User: How does this antibody Fv sit on its target, an ArsR family transcriptional regulator from Bacillota?

Target: MSLTRVFRALADETRRQILQLLQEGDLTAGEIAAHFELSWPTISHHLNVLKQAHLVQDYRKGQHIYYSLNTTVFQEVMSWVMALMAERERKKAGEAGRRGKEKQGGEGGCRRKIRARTMLSPGEA

Starting design: VH: EVTLKESGPALVKPTQTLTLTCTFSGFPESFSYIGAGWIRQPPGKALEWLANILQTGKKHYNPSLKNRLTISKDTSKNQVVLTMTNMDPVDTATYYCARLFDLDFAVWGQGTMVTVSS VL: DIQMTQSPSSLSASVGDRVTITCLASEDIDDKVAWYQQKPGKAPKLLIYAADTLQSGVPSRFSGSGSGTDYTLTISSLQPEDFATYYCQQYYKFPFTFGGGTKVEIK

Here is the predicted structure of the unmutated complex.
Amino acid sequence: MSLTRVFRALADETRRQILQLLQEGDLTAGEIAAHFELSWPTISHHLNVLKQAHLVQDYRKGQHIYYSLNTTVFQEVMSWVMALMAERERKKAGEAGRRGKEKQGGEGGCRRKIRARTMLSPGEA
Amino acid sequence: EVTLKESGPALVKPTQTLTLTCTFSGFPESFSYIGAGWIRQPPGKALEWLANILQTGKKHYNPSLKNRLTISKDTSKNQVVLTMTNMDPVDTATYYCARLFDLDFAVWGQGTMVTVSS
Amino acid sequence: DIQMTQSPSSLSASVGDRVTITCLASEDIDDKVAWYQQKPGKAPKLLIYAADTLQSGVPSRFSGSGSGTDYTLTISSLQPEDFATYYCQQYYKFPFTFGGGTKVEIK
């Protein structure tokens, strides 16, 4: 998983809206294009960007190609954000320990519980 | 196997509102996610697209009939409903509902003939 | 709106003949074309979508071809049951539009 590709893919409002649409069920490229009233080449470009970021997968069902969410990537991004926040809390706890408690006041590292269900949702429509 | 059946009045007077219902049966396990459209055909003439409702609920209307058409989906009854206001004798046609599959009309109902006359 | 000009409007042919029906779009529709068969008193039936993809259950004597603005439906060996009217339809852009139809009569 490339974090840079994921953030670039999520920066576009239409791509976030595509991801939200796919939460409701799998769709073909034509169905997505018709929903947004965008050209087929425009939607193909967006889907390719999402696919390269591994945010969506495609599969064949009968004679059609469907797109589905890849929720594993969202979990990995959330874990990265939570790790970054935990590091910040450790630094804050370490500074307080040096200053306020005669330097050795055993403040534990902060393992902040981040509620995954509230972070990194695709853009709302 | 999905099948579609149109129902509604066979005769409508000018200026009245037409309401047509398309009932779906024979659903696969994911049938609640069904797209549909309406197409009409005047006697001896070509097919004319009227409206779509996508699996997502997004609606599209033929702009030549704008403000006269309303399409909706009643998932509790497995129905798609078309309403067309201000009917005129030129609207006399066979009206078809059809299931969308990647924007083509893969499965059609048998059609219902609607005559508009005073 | 994208106009679909279908030709010929009618034709007569013998059983076993190769039949070709042409549909011309007023702009590039990127193979987003479907072909339908309609017998008298019946609903249309999908034959071909995406310009050249045969719908499940449709006989292999039917084929589609073309690109850009020019599309063709071919029946390689006409059968008695192929007596019908054929329509092309674009689904590239709203509003969806149909050709005027081609009536195929068997001699």
């Amino acid at each position: 998983m490339s974090l840079t590709r994921v953030f670039r893919a999520l920066a576009d409002e239409t791509r976030r809206q595509i991801l939200q649409l796919l939460q409701e069920g799998d769709l073909t490229a034509g169905e997505i294009a018709a929903h947004f009233e965008l050209s087929w080449p425009t939607i193909s470009h967006h889907l390719n960007v999402l696919k390269q970021a591994h945010l969506v997968q495609d599969y064949r069902k009968g004679q059609h190609i469907y797109y589905s969410l890849n929720t594993t990537v969202f979990q990995e991004v959330m874990s990265w954000v939570m790790a970054l926040m935990a590091e910040r809390e450790r630094k804050k706890a370490g500074e307080a320990g040096r200053r306020g408690k005669e330097k050795q006041g055993g403040e534990g590292g902060c393992r902040r519980k981040i509620r995954a269900r509230t972070m990194l949702s695709p853009g709302e429509a | 196997e999905v099948t579609l059946k149109e129902s509604g009045p066979a005769l409508v007077k000018p200026t009245q509102t037409l309401t047509l219902t398309c009932t779906f049966s024979g659903f696969p396990e994911s049938f609640s996610y069904i797209g549909a459209g309406w197409i009409r055909q005047p006697p001896g003439k070509a097919l004319e697209w009227l409206a779509n409702i996508l699996q997502t609920g997004k609606k599209h209307y033929n702009p030549s009939l704008k403000n006269r058409l309303t399409i909706s989906k009643d998932t509790s009854k497995n129905q798609v409903v078309l309403t067309m206001t201000n009917m005129d004798p030129v609207d006399t046609a066979t009206y078809y509902c059809a299931r969308l599959f990647d924007l083509d009309f893969a499965v059609w109902g048998q059609g219902t003939m609607v005559t508009v006359s005073s | 709106d994208i106009q679909m000009t279908q030709s010929p409007s009618s034709l007569s042919a013998s059983v076993g003949d190769r039949v070709t029906i042409t549909c011309l779009a007023s702009e590039d529709i990127d193979d987003k074309v479907a072909w339908y068969q309609q017998k008298p008193g019946k609903a249309p039936k999908l034959l071909i979508y995406a310009a050249d993809t045969l719908q499940s259950g449709v006989p292999s004597r039917f084929s589609g071809s073309g690109s850009g603005t020019d599309y063709t439906l071919t029946i390689s060996s006409l059968q008695p049951e192929d007596f019908a009217t054929y329509y092309c339809q674009q689904y590239y852009k709203f509003p969806f539009t149909f050709g005027g139809g081609t009536k195929v009569e068997i001699k």

Expert: Every structure and binding effect described here is a computational prediction, not a measurement. With each chain numbered sequentially, CDR-H2 lies against target E31, A34, H35 and E37, while CDR-H3 reaches target T28, G30 and H64. Light K32, Y91 and Y92 gather around target W40, and light Y49 and L54 hydrogen-bond to target Q63.

User: What happens with heavy Y33T and light Y92V together?

Expert: Predicted binding is about the same, so the parent sequence stays. Heavy 33 loses contact with target G25 and L27, and heavy Q55 releases target E31. Light V92 stops packing against target W40 but keeps the backbone hydrogen bond to it.

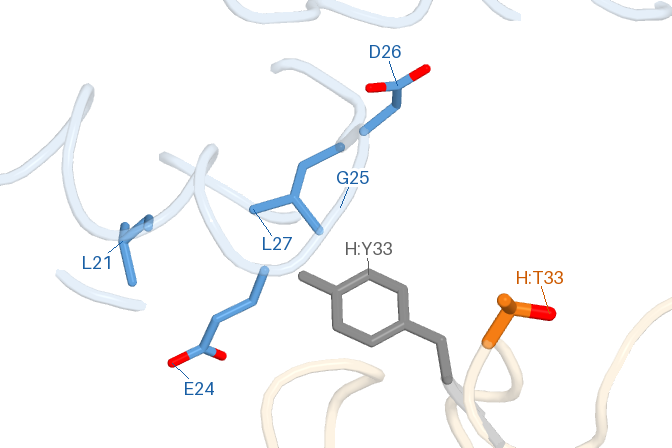
Heavy Y33T near target G25 and L27, with the old side chain gray, the new one orange and target residues blue. The close-ups each come from a single predicted structure, whose polar contacts are dashed; the text counts only contacts that most of the models share.

User: And light F94I?

Expert: It is predicted to bind worse. In CDR-L3, the phenylalanine rests on target A34. A branched isoleucine may cover that small residue less well, but the design has no reliable pose to check.

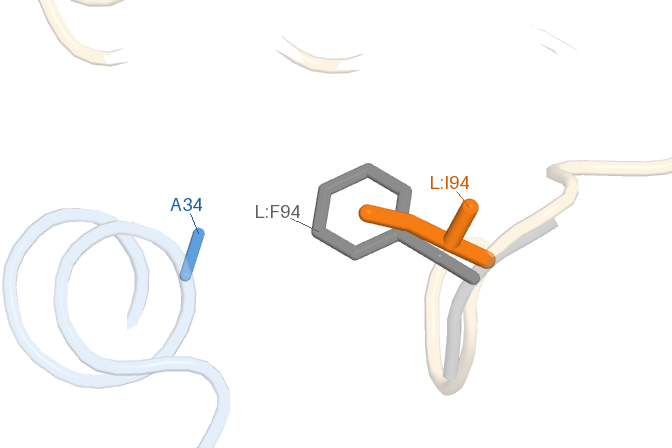
Light F94I beside target A34.

User: What about heavy S30R?

Expert: The calculation is essentially indifferent. Neither residue makes a lasting target contact from this CDR-H1 position, and the edit is left out.

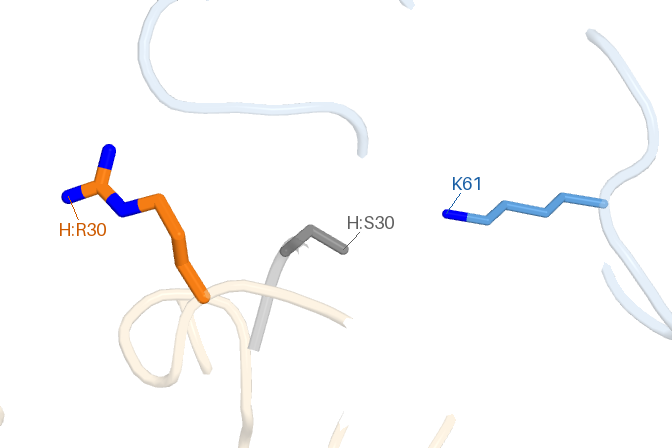
Heavy S30R with target K61.

User: How does heavy G35S fare?

Expert: It is strongly favored by the calculation and enters the parent sequence. Glycine makes no steady contact from this CDR-H1 site, whereas serine hydrogen-bonds to target E31. A small hydroxyl donating to the carboxylate probably explains the gain, which comes even though heavy Y33 leaves target G25 and heavy L54 leaves target A34 and H35.

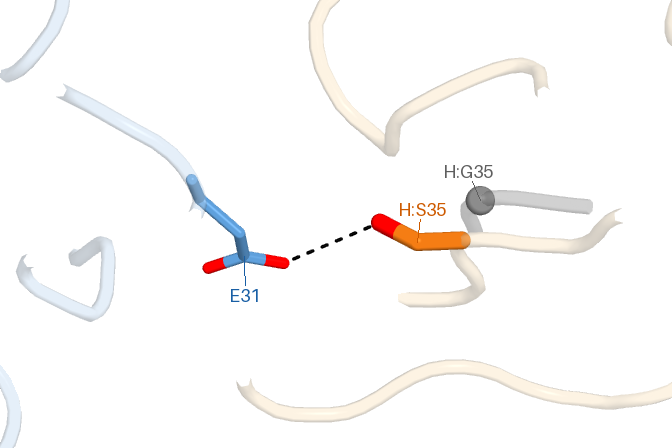
Heavy G35S beside target E31.

User: What comes of heavy H60Y with light S56V?

Expert: The pair is predicted to bind far worse. In the parent sequence, heavy H60 in CDR-H2 touches target A34 and hydrogen-bonds to its backbone, while light S56 in CDR-L2 bonds through its own backbone to target Q63. The design cannot be placed with confidence, and neither edit can be blamed alone.

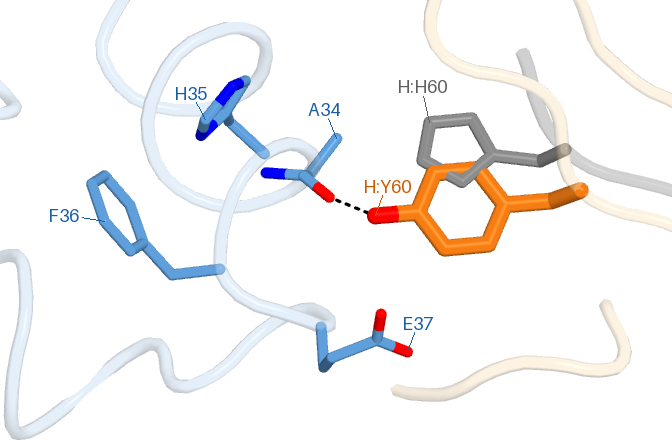
Heavy H60Y near target A34, H35 and E37.

User: What does light Y92I do?

Expert: It is computed to be unfavorable. Like tyrosine, isoleucine lies against target W40 and makes the backbone hydrogen bond from CDR-L3, so the contacts do not explain the loss.

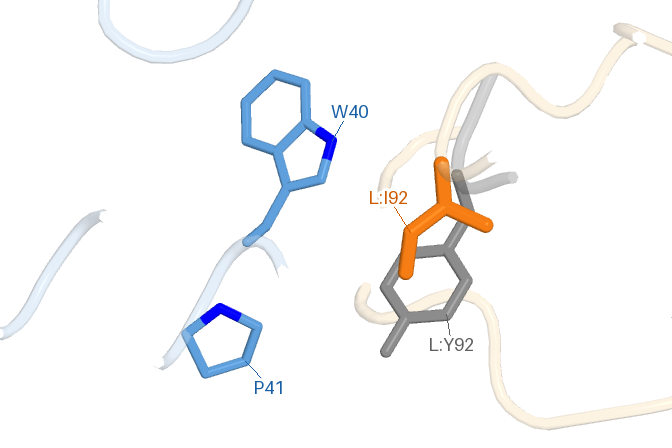
Light Y92I with target W40 and P41.

User: And heavy F101Y with heavy D102N?

Expert: This design is strongly disfavored by the calculation. In the parent's CDR-H3, F101 rests on target H64, and D102 hydrogen-bonds to target T28 and the backbone of G30. A neutral amide might accept those bonds less well than a carboxylate, but there is no dependable pose, and the added tyrosine hydroxyl could also matter.

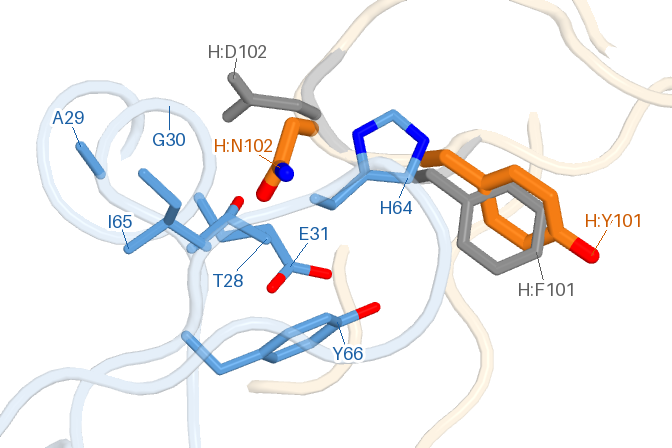
Heavy D102N and F101Y, laid onto the earlier design's pose, near target T28, G30 and H64.

User: What about heavy F101L?

Expert: Predicted binding hardly moves, and the parent sequence stays. Leucine meets target H64 as phenylalanine does, suggesting that this contact needs no aromatic ring.

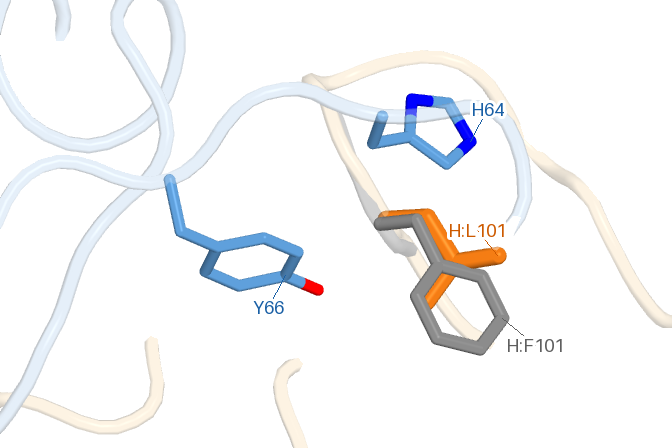
Heavy F101L near target H64 and Y66.

User: How does light K93S compare?

Expert: It is computed to be roughly neutral and is not kept. The CDR-L3 lysine has no steady target partner, and serine only grazes target L38.

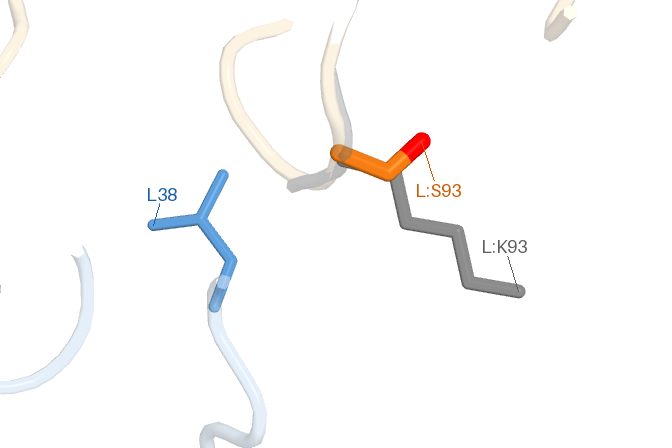
Light K93S with target L38.

User: What happens with heavy T56R?

Expert: The design is predicted to bind far worse. Threonine in CDR-H2 fits against target L27 and H35 and hydrogen-bonds to the histidine. Arginine keeps L27 but gives up H35, reaching target L21, a salt bridge with E24 and the backbone of G25. Heavy S35 also loses its bond to target E31. The long side chain seems to disturb a close fit, which new contacts here and elsewhere do not make up for.

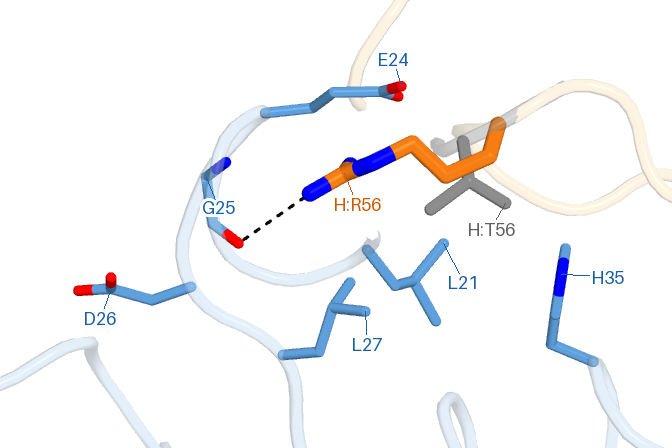
Heavy T56R among target L21, E24, G25, L27 and H35.

User: And heavy Y33K combined with heavy F101L?

Expert: The pair is predicted to bind better, and both edits join the parent sequence. Heavy 33 has no steady target contact before or after. Heavy L101 keeps target H64 and adds a backbone hydrogen bond to target T28. Heavy D102 gains packing with target H64 and light D30 with target P41, while light Y49 loses its packing with target Q63. Since F101L alone is neutral, Y33K appears to matter, by itself or in combination, though not through a direct contact.

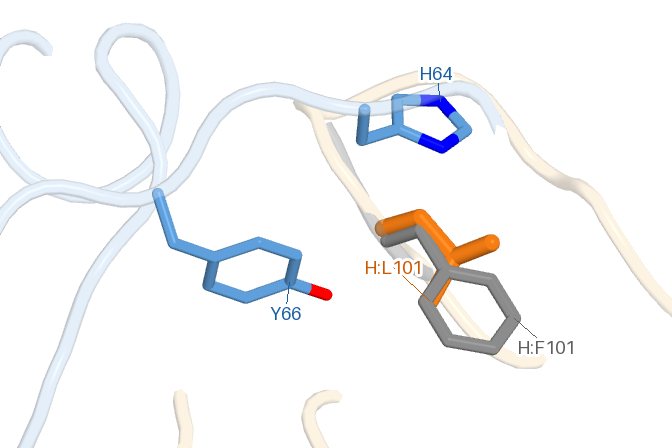
Heavy F101L beside target H64 and Y66.

User: What does light Y92F change?

Expert: Computed binding is about level, so tyrosine stays. Phenylalanine preserves the packing and backbone bond with target W40, which suggests the hydroxyl is dispensable. Nearby, light F94 shifts from target A34 to L38, and light D30 leaves target P41.

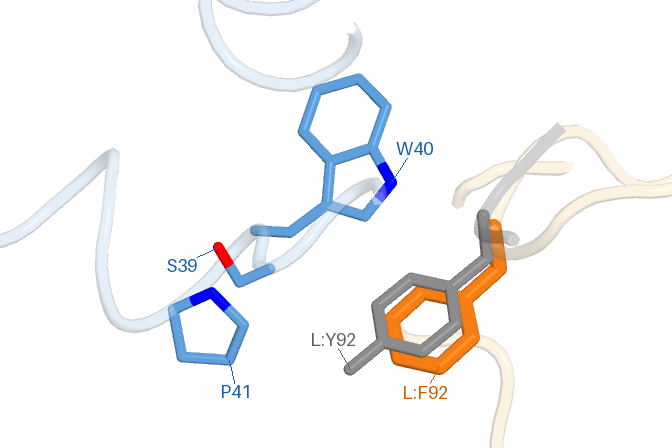
Light Y92F near target S39, W40 and P41.

User: What about light L54G?

Expert: The calculation shows no real preference, and the parent sequence is unchanged. This CDR-L2 position bonds to target Q63 through its backbone, which glycine does too.

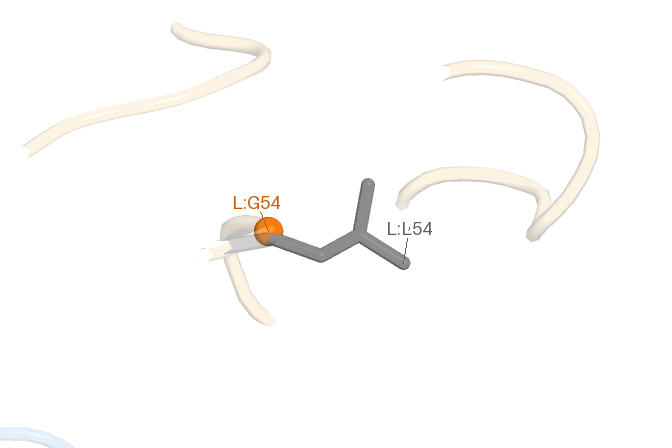
Light L54G, with no target residue near enough to be drawn.

User: How does heavy D104V fare?

Expert: It is computed to be favorable and is carried forward. The CDR-H3 aspartate only brushes target H64, and valine has no steady target contact. Elsewhere, heavy L54 regains target A34 and H35 and heavy T56 regains target L21, while heavy L101 loses its bond to target T28 and light D30 leaves target P41. The benefit may be indirect, with removal of the charge letting CDR-H2 settle closer.

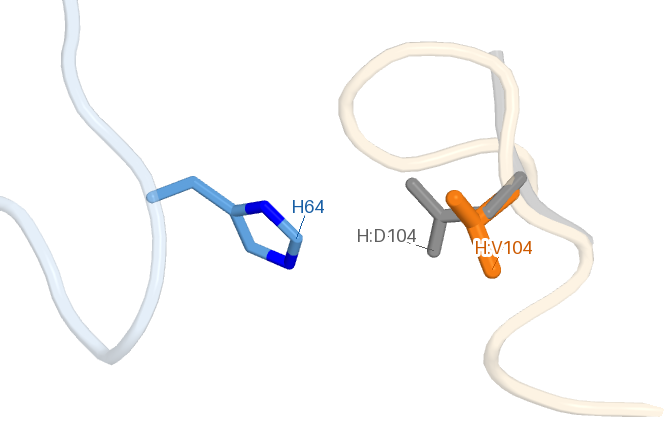
Heavy D104V with target H64.

User: And heavy Q55Y?

Expert: It is disfavored by the calculation. Both residues touch target L27 from CDR-H2, but tyrosine trades glutamine's hydrogen bond to target E31 for one to the backbone of target D26. Heavy S35 also loses E31, and heavy D102 exchanges its bond to target G30 for bonds to E31 and H64. The ring probably unsettles the polar network around that glutamate.

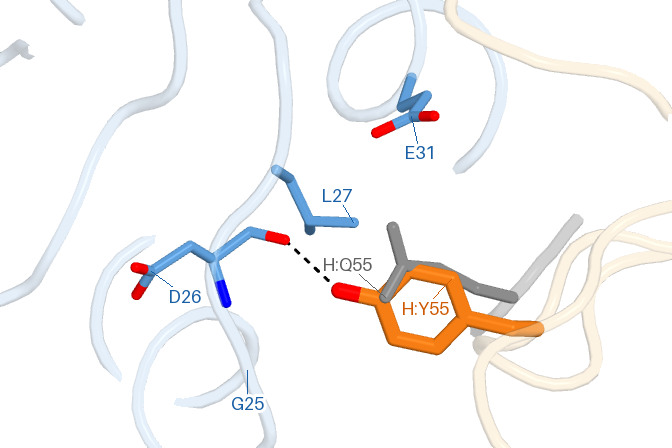
Heavy Q55Y near target D26, L27 and E31.

User: What is the effect of light Y91Q?

Expert: It is predicted to bind far worse. The CDR-L3 tyrosine packs against target W40 and makes a backbone hydrogen bond to it, while glutamine scarcely reaches it. Heavy S35 loses target E31, and light Y92 loses target P41. A flexible amide is likely a poor substitute for a broad ring against tryptophan.

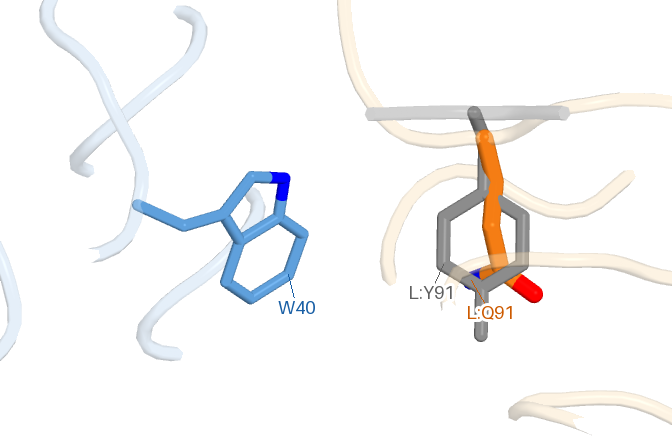
Light Y91Q beside target W40.

User: What about heavy H60K with light S56D?

Expert: Together they are computed to be unfavorable and are not kept. Heavy K60 forms a salt bridge with target E37 but loses histidine's packing and its bond to the backbone of target A34. Light D56 keeps the backbone bond to target Q63 and adds packing there. Among other shifts, heavy L54 leaves target H35. Losing the hold on A34 may be the cost, but the edits are not separated.

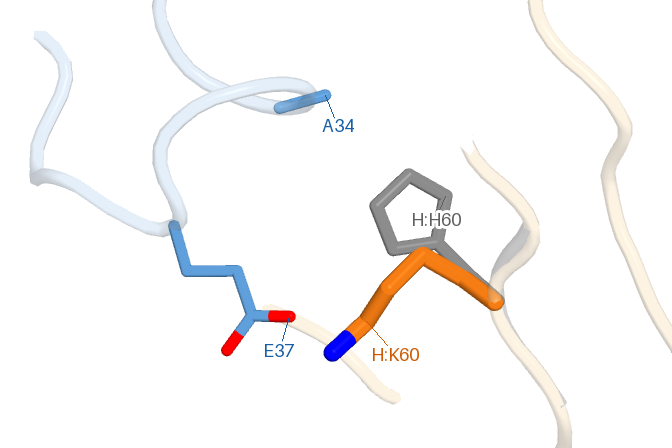
Heavy H60K with target A34 and E37.

User: Which design comes out best overall?

Expert: It carries heavy Y33K, G35S, F101L and D104V, with the light chain unchanged. It is predicted to bind far better than the start, with moderate confidence in the modelled interface.

Final design: VH: EVTLKESGPALVKPTQTLTLTCTFSGFPESFSKISAGWIRQPPGKALEWLANILQTGKKHYNPSLKNRLTISKDTSKNQVVLTMTNMDPVDTATYYCARLLDLVFAVWGQGTMVTVSS VL: DIQMTQSPSSLSASVGDRVTITCLASEDIDDKVAWYQQKPGKAPKLLIYAADTLQSGVPSRFSGSGSGTDYTLTISSLQPEDFATYYCQQYYKFPFTFGGGTKVEIK

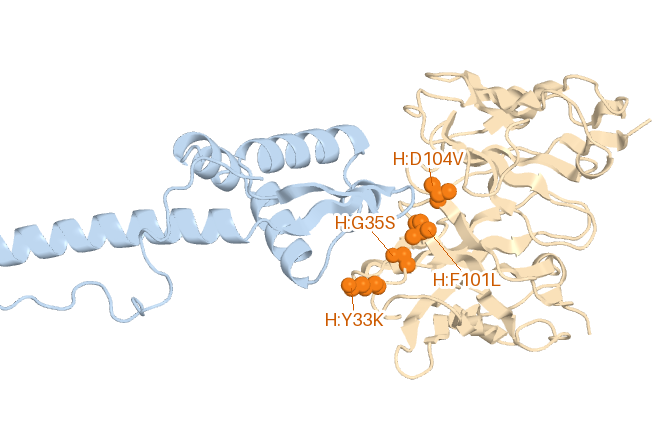
The whole final complex, with the target pale blue, the binder pale orange and side chains that differ from the start as orange spheres.

User: What does this target want from a binder?

Expert: The predictions favor hydrogen-bond donors around target E31, namely serine at heavy 35 and glutamine at heavy 55, and a compact threonine at heavy 56 against target L27 and H35. They favor aromatic rings at light 91 against target W40 and at light 94 against target A34. Light 92 accepts tyrosine or phenylalanine; isoleucine is disfavored, although valine is neutral alongside heavy Y33T.

Heavy H60 at target A34 and heavy D102 at target T28 and G30 look worth keeping, on evidence from paired edits only. Heavy 101 can meet target H64 with leucine or phenylalanine. Away from direct contact, the predictions prefer valine at heavy 104, and lysine at heavy 33 when paired with heavy L101.

They disfavor bulky replacements at heavy 55 and 56 and a flexible amide at light 91. Each of these costs the bond between heavy S35 and target E31, and a new salt bridge or hydrogen bond elsewhere is no guarantee of better predicted binding.